Q: The target is a phage repressor protein from Halococcus, possibly just one domain of it: MDYPILQFLADLDGYWIKPASMCLNLPYGRQAVASHCATLAEHGLVERHTDVAAYRIVEKGRAYLQNELSVEDLRETSDENDKDEDEDGDESG

The starting minibinder is: NEEEEILRLLRTLRRMIINIIRNLIPYLARRARPRSEEEEEELEEAEQDIRDAIEDAVDLARQIRRRIRRRLSQ

Structure prediction before any mutation:
């Protein structure tokens, strides 16, 4: 659930989106989406609007999302001894 | 950059509209039939969700339009 919500919010580049819109675009119920968004906000991955129940991704959430993709890419090579390091081949040029 | 961002937003807007329509069709079918009190409450919630999603899509479309206008004026 975290990844699909974060990716949808990342596609919107910081625009405010309500859980109702997210639940129509993702295979989750509105209440589950709203509850999960509140949790993501507690972890600092998204920001909640003060006036309406709307959310947007923040930089920490973007970094978390990219790190999760890197972990999946490195899953084959992490068999050796991965310490959740950012080994996303930064010099492979 | 600005062009890639606009294209990403447009693709997202398209997805939002498609899913609004996917939810609107069954909502209208349910609304056209006799319903119990519980079904009326469920229908009111579905209507509100659809209205909220439409508002989000309209706001996104306005934002995209503003970005396009700014780019064309440069």
């Amino acid at each position: 659930m975290d990844y699909p919500i974060l990716q949808f919010l990342a596609d919107l580049d910081g625009y405010w989106i309500k859980p109702a819109s997210m639940c129509l675009n993702l295979p989750y119920g509105r209440q589950a989406v709203a509850s999960h968004c509140a949790t993501l906000a507690e972890h600092g991955l998204v920001e909640r609007h003060t006036d309406v129940a709307a959310y947007r991704i923040v930089e920490k959430g973007r970094a978390y999302l990219q790190n999760e993709l890197s972990v999946e890419d490195l899953r084959e090579t992490s068999d050796e001894n991965d310490k959740d390091e950012d080994e996303d081949g930064d010099e492979s040029g | 950059n600005e062009e890639e961002e606009i294209l990403r937003l447009l693709r997202t807007l398209r997805r939002m509209i498609i899913n609004i329509i996917r939810n609107l069709i069954p909502y209208l079918a349910r609304r056209a039939r006799p319903r119990s009190e519980e079904e009326e409450e469920e229908l009111e919630e579905a209507e509100q969700d659809i209205r909220d999603a439409i508002e989000d899509a309209v706001d996104l479309a306005r934002q995209i339009r503003r970005r396009i206008r700014r780019r064309l004026s440069q």

A: All structures and binding effects here come from computation, not measurement.

Q: What does D49N do? The binder's Asp49, in helix 2, touches the target's Ala20 and forms a salt bridge with Arg30.

A: It ranks better and becomes the parent. Asn49 keeps both partners, now hydrogen-bonding to Arg30. The gain may come from added packing elsewhere, against the target's Tyr15, Ile17 and Leu24.

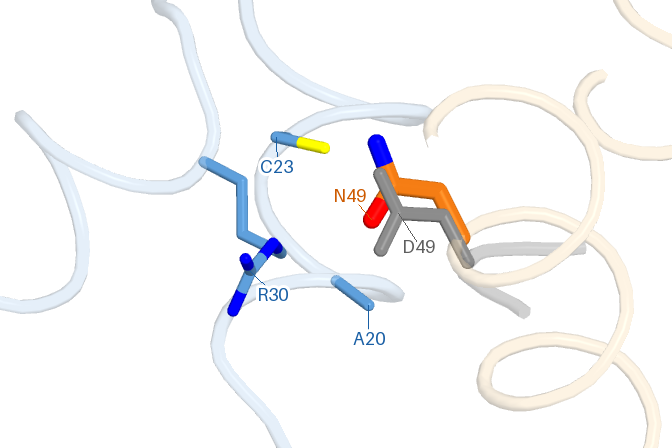
D49N beside the target's Ala20 and Arg30, with the old side chain gray, the new one orange and target residues blue. Only one of the repeated predictions is pictured each time, with dashes for its possible hydrogen bonds; some don't hold up in repeat predictions, and the text doesn't count them.

Q: And D52E, a helical turn away? Asp52 rests against the target's Lys18 and Ala20.

A: Predicted binding is stronger, so it stays. Glu52 keeps those contacts and adds a salt bridge to Arg30, probably thanks to its longer reach.

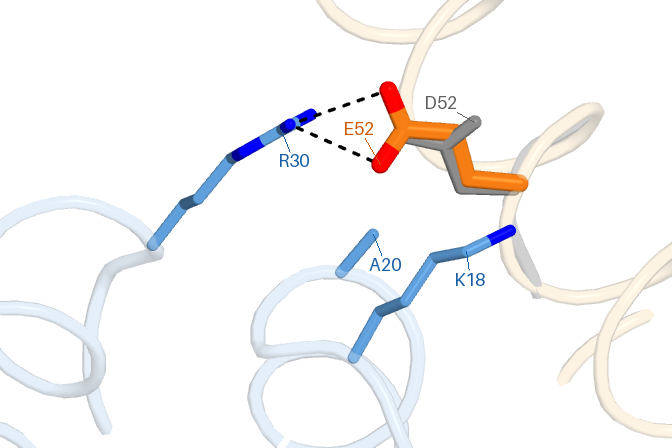
D52E with the target's Lys18, Ala20 and Arg30.

Q: The next step combines N19L, Q48E and Q63P. Asn19, in helix 1, touches the target's Leu24 and hydrogen-bonds to Asn25. In helix 2, Gln48 grazes Arg30 and Gln63 lies against Tyr15.

A: This ranks far worse and is dropped. No reliable binding mode emerges. Leucine cannot make that hydrogen bond and proline disrupts helices, so either could be responsible.

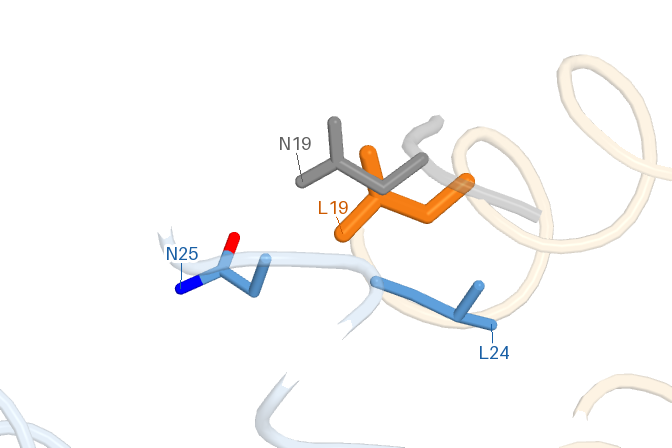
N19L with the target's Leu24 and Asn25.

Q: What about N23K, Q48E, D56E and L60Y? On the target, Asn23 meets Leu24, Gln48 brushes Arg30, and Leu60 covers Leu12 and Tyr15. Asp56 touches Ile17, pairs with Lys18's charge, and hydrogen-bonds to its backbone and to Ser21.

A: They underperform badly in silico, and the parent stands. The binder's placement becomes uncertain. Larger side chains at 56 and 60 may upset a close fit, though no mutation is isolated.

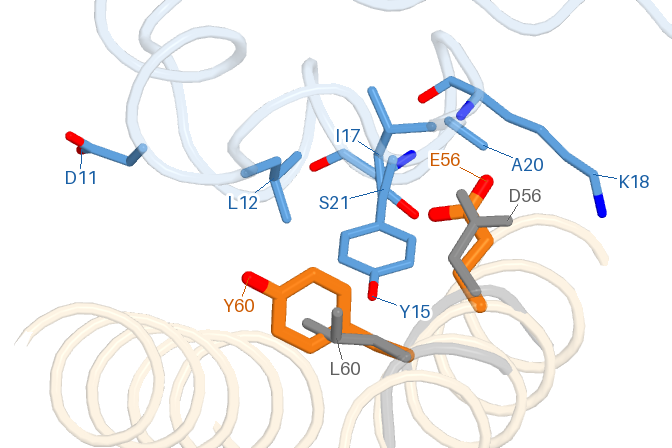
D56E and L60Y overlaid on the parent's pose, near the target's Leu12, Tyr15, Lys18 and Ser21.

Q: How does R15I fare? Arg15, in helix 1, leans on the target's Phe8 and hydrogen-bonds to Asn25's backbone.

A: It is expected to hurt greatly and is discarded. Ile15 only skims Asn25. Losing both contacts may contribute, with nothing gained in exchange.

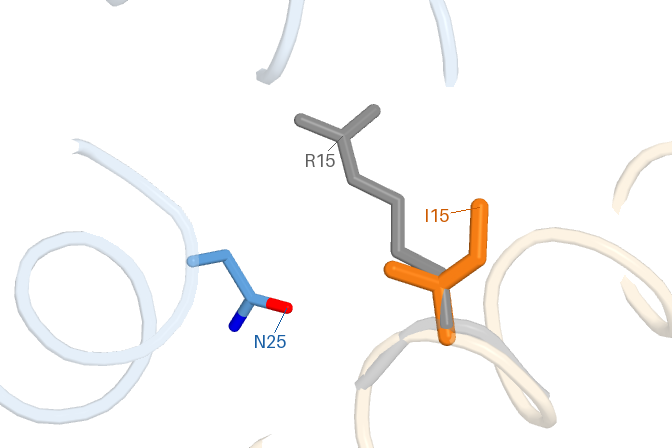
R15I near the target's Asn25, with the parent overlaid on the new pose.

Q: And A53H? Ala53, in helix 2, sits against the target's Ser21 and Leu24.

A: Predicted binding is far weaker, so alanine stays. The complex has no dependable arrangement, likely because a ring cannot fit where a methyl group sat.

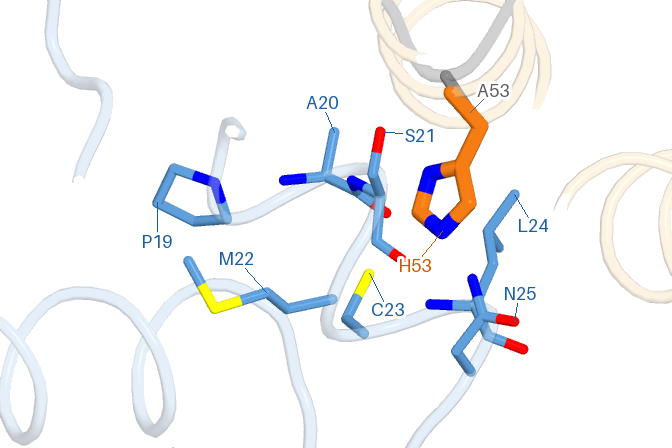
A53H overlaid on the parent's pose, near the target's Ser21 and Leu24.

Q: What of R71F? Arg71, near the end of helix 2, has no lasting target contact.

A: It outperforms the parent in silico and is kept. Phe71 makes no stable contact either, so the interface doesn't explain the gain.

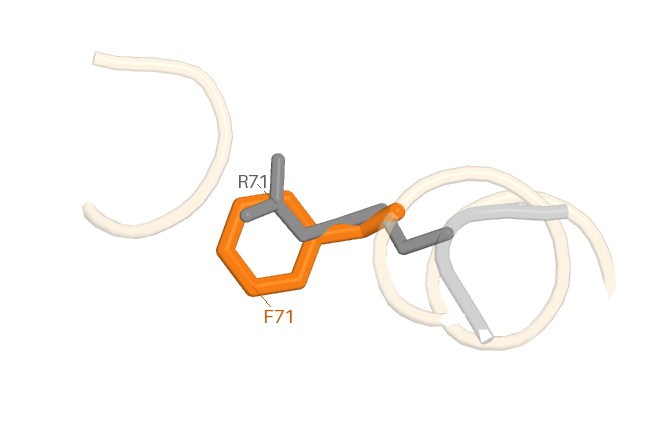
R71F, with the parent overlaid on the new pose and no target residue close enough to draw.

Q: And R51I? Arg51, also in helix 2, likewise has no regular partner on the target.

A: That ranks worse and is left out. Ile51 finds no partner either. The cause may lie within the binder, as isoleucine favors helices less than arginine does.

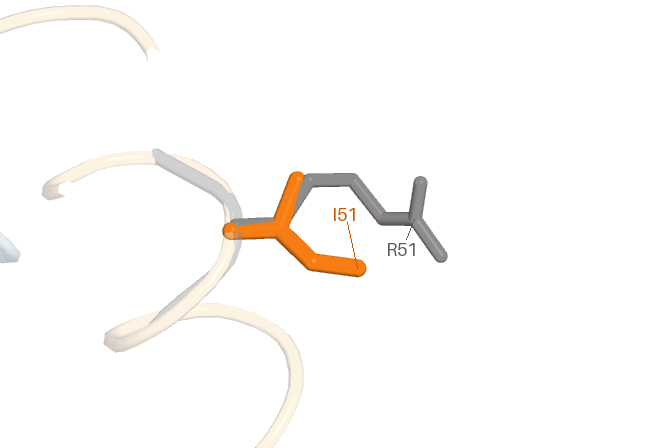
R51I, with no target residue close enough to draw.

Q: Now take N49E, D56I, L60M and R67F, all in helix 2. Asn49 meets the target's Ala20 and Arg30, Asp56 bonds to Lys18 and Ser21, and Leu60 touches Leu12. Arg67 forms a salt bridge with Asp13 and a hydrogen bond with Tyr15.

A: The set ranks far worse and is abandoned, with no trustworthy complex predicted. Removing polar links at both 56 and 67 may be too costly, but the individual effects are unknown.

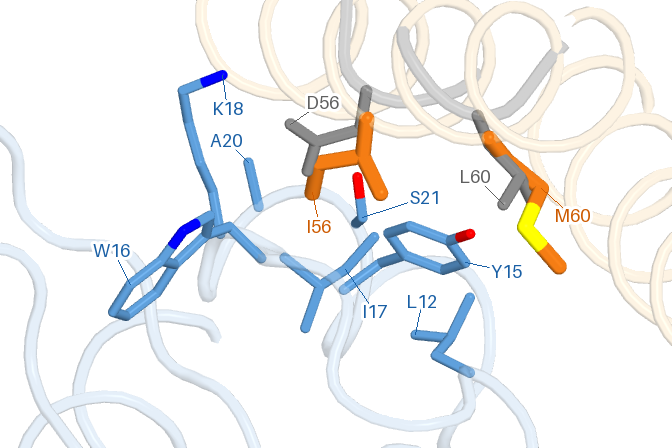
D56I and L60M overlaid on the parent's pose, near the target's Leu12, Ile17, Lys18 and Ser21.

Q: What about E5V, A53V, D56G and L60K? Glu5, in helix 1, lies near the target's similarly charged Asp13. Ala53 touches Ser21 and Leu24, Asp56 holds Lys18 and Ser21, and Leu60 meets Leu12.

A: Predicted binding weakens sharply, so none is kept. The binder finds no settled position. Valine may crowd the site, glycine may loosen the helix, and lysine puts a charge against a hydrophobic partner.

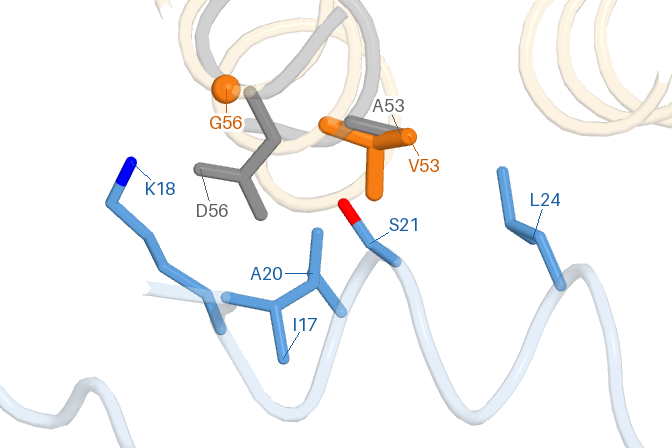
D56G and A53V overlaid on the parent's pose, near the target's Lys18, Ser21 and Leu24.

Q: And E5K, L9W, R15T and D56F? Glu5 neighbors the target's Asp13, Leu9 touches Leu12 and Tyr15, Arg15 meets Phe8 and Asn25, and Asp56 holds Lys18 and Ser21.

A: They rank about level, and the parent remains. Lys5 leaves Asp13, Trp9 keeps leucine's partners, and Thr15 hardly reaches Asn25. Phe56 lies against Leu12, Tyr15, Ile17 and Ser21, while salt bridges to Lys18 and Arg30 change hands. New hydrophobic packing may offset the lost bonds, so Arg15 and Asp56 are replaceable in this combination.

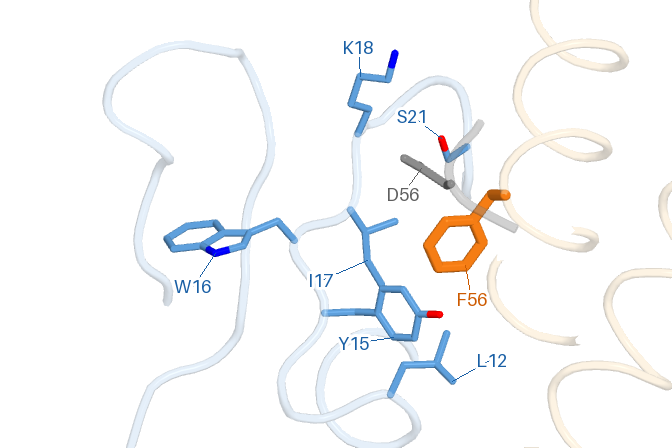
D56F with the target's Leu12, Tyr15, Ile17 and Ser21.

Q: What does R67Y do alone? Arg67 links to the target's Asp13 and Tyr15.

A: It underperforms in silico and is set aside. Tyr67 holds neither partner, and the binder's Leu9 and Asp56 lose some packing. Arginine's charge and reach probably secure this edge of the interface.

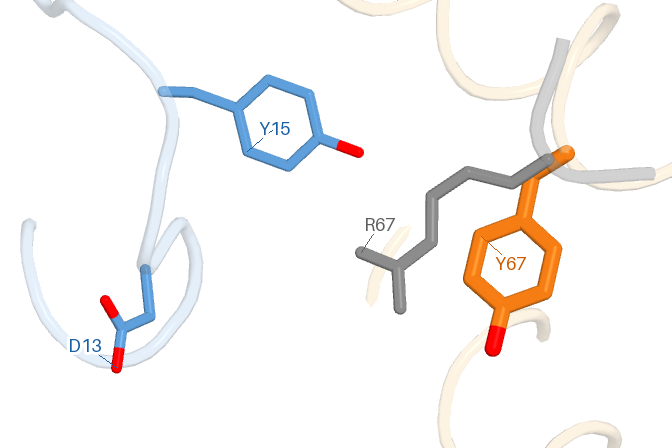
R67Y with the target's Asp13 and Tyr15.

Q: How about E5I, N23H, E45A and S73A? Glu5 is near the target's Asp13 and Asn23 touches Leu24. Glu45 and Ser73, in helix 2, have no consistent contacts.

A: Together they are expected to help, and all carry forward. Ile5 rests against Asp13, His23 stays on Leu24, and neither alanine engages the target. Relief of charge repulsion at 5 is a plausible but unisolated cause. The gain comes despite Arg15 losing its hydrogen bond to Asn25.

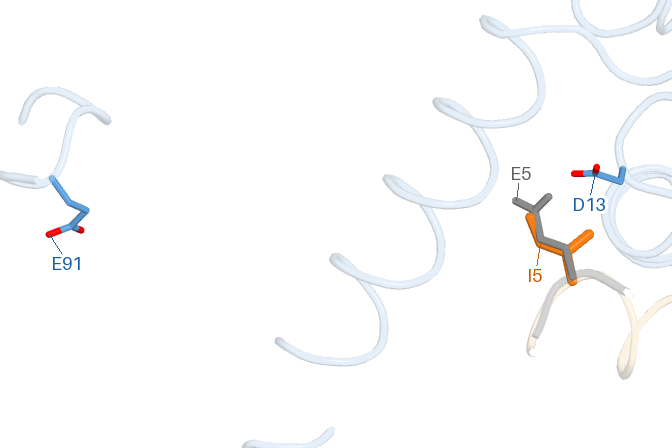
E5I with the target's Asp13 and Glu91.

Q: Then P26R, N49D and D59E? Pro26, in helix 1, and Asp59, in helix 2, lack steady partners. Asn49 touches the target's Ala20 and hydrogen-bonds to Arg30.

A: The trio ranks better and becomes the parent. Asp49 restores the salt bridge, while Arg26 and Glu59 stay unengaged. Replacing proline may steady the helix. Since the first step favored asparagine, the preference at 49 may depend on context, or the other mutations may supply the gain.

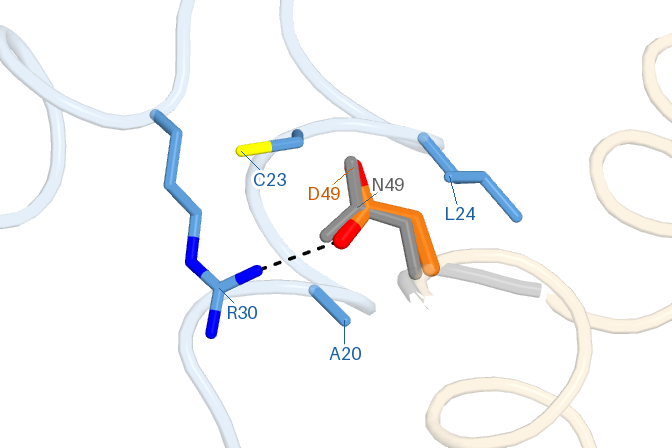
N49D with the target's Ala20 and Arg30.

Q: And reverting with E52D? Glu52 touches the target's Ala20 and pairs with Arg30.

A: Predicted binding is essentially unchanged, so glutamate stays. Asp52 gives up both contacts and touches Lys18. With Asp49 again pairing with Arg30, a second salt bridge may matter little.

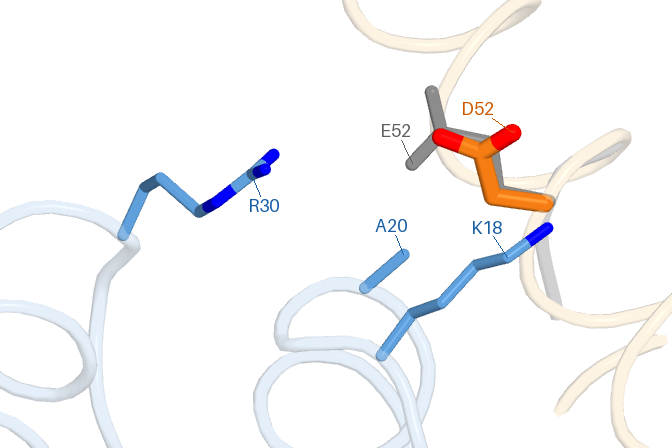
E52D with the target's Lys18, Ala20 and Arg30.

Q: What about I5E, N19L and H23N in helix 1? Ile5 touches the target's Asp13, Asn19 hydrogen-bonds to Asn25, and His23 lies on Leu24.

A: They rank far worse and are dropped, leaving no credible binding mode. Glu5 and Asn23 were tolerated earlier, while both variants with Leu19 fare badly. That casts suspicion on N19L, though it is never tried alone.

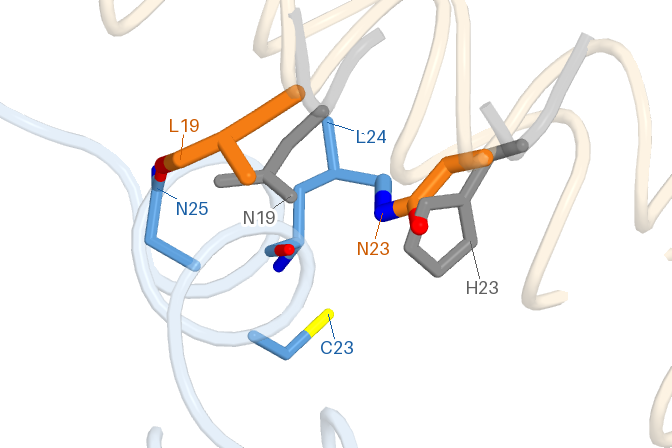
N19L and H23N with the target's Leu24 and Asn25.

Q: Which design is best overall?

A: The one carrying E5I, N23H, P26R, E45A, D52E, D59E, R71F and S73A, which ranks far better than the start and has a confidently modelled interface: NEEEIILRLLRTLRRMIINIIRHLIRYLARRARPRSEEEEEELEAAEQDIREAIEDAVELARQIRRRIRRFLAQ

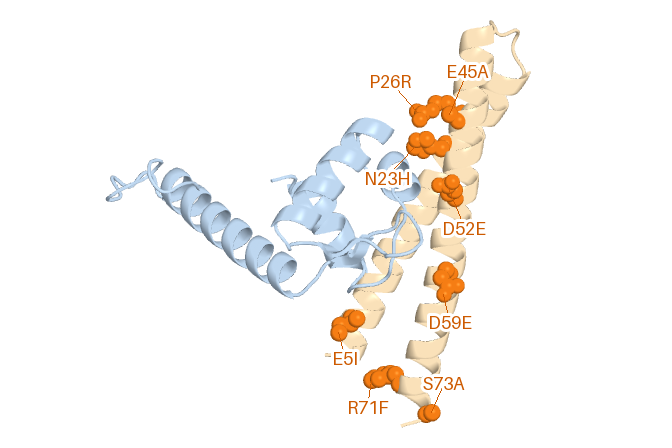
The final complex, with the target pale blue, the binder pale orange and side chains that differ from the start as orange spheres.

Q: What does this target want from a binder?

A: The predictions favor hydrophobic packing bordered by complementary charges. The binder's Leu9, Thr12, Met16 and Leu60 cover the target's Phe8, Leu12 and Tyr15. Acidic side chains at 49, 52 and 55 face Arg30 and Lys18, though 49 also accepts asparagine. Arginines at 8, 15 and 67 meet Asp11 and Asp13. Asn19 hydrogen-bonds to Asn25, and Asp56 to Ser21 and Lys18's backbone, with Phe56 a possible alternative alongside other mutations.

The predictions also favor keeping position 53 small and avoiding isoleucine at 15 or 51 and tyrosine at 67. Less certainly, because the evidence comes from combined mutations, they argue against an acid at 5, leucine at 19 and proline within the helices.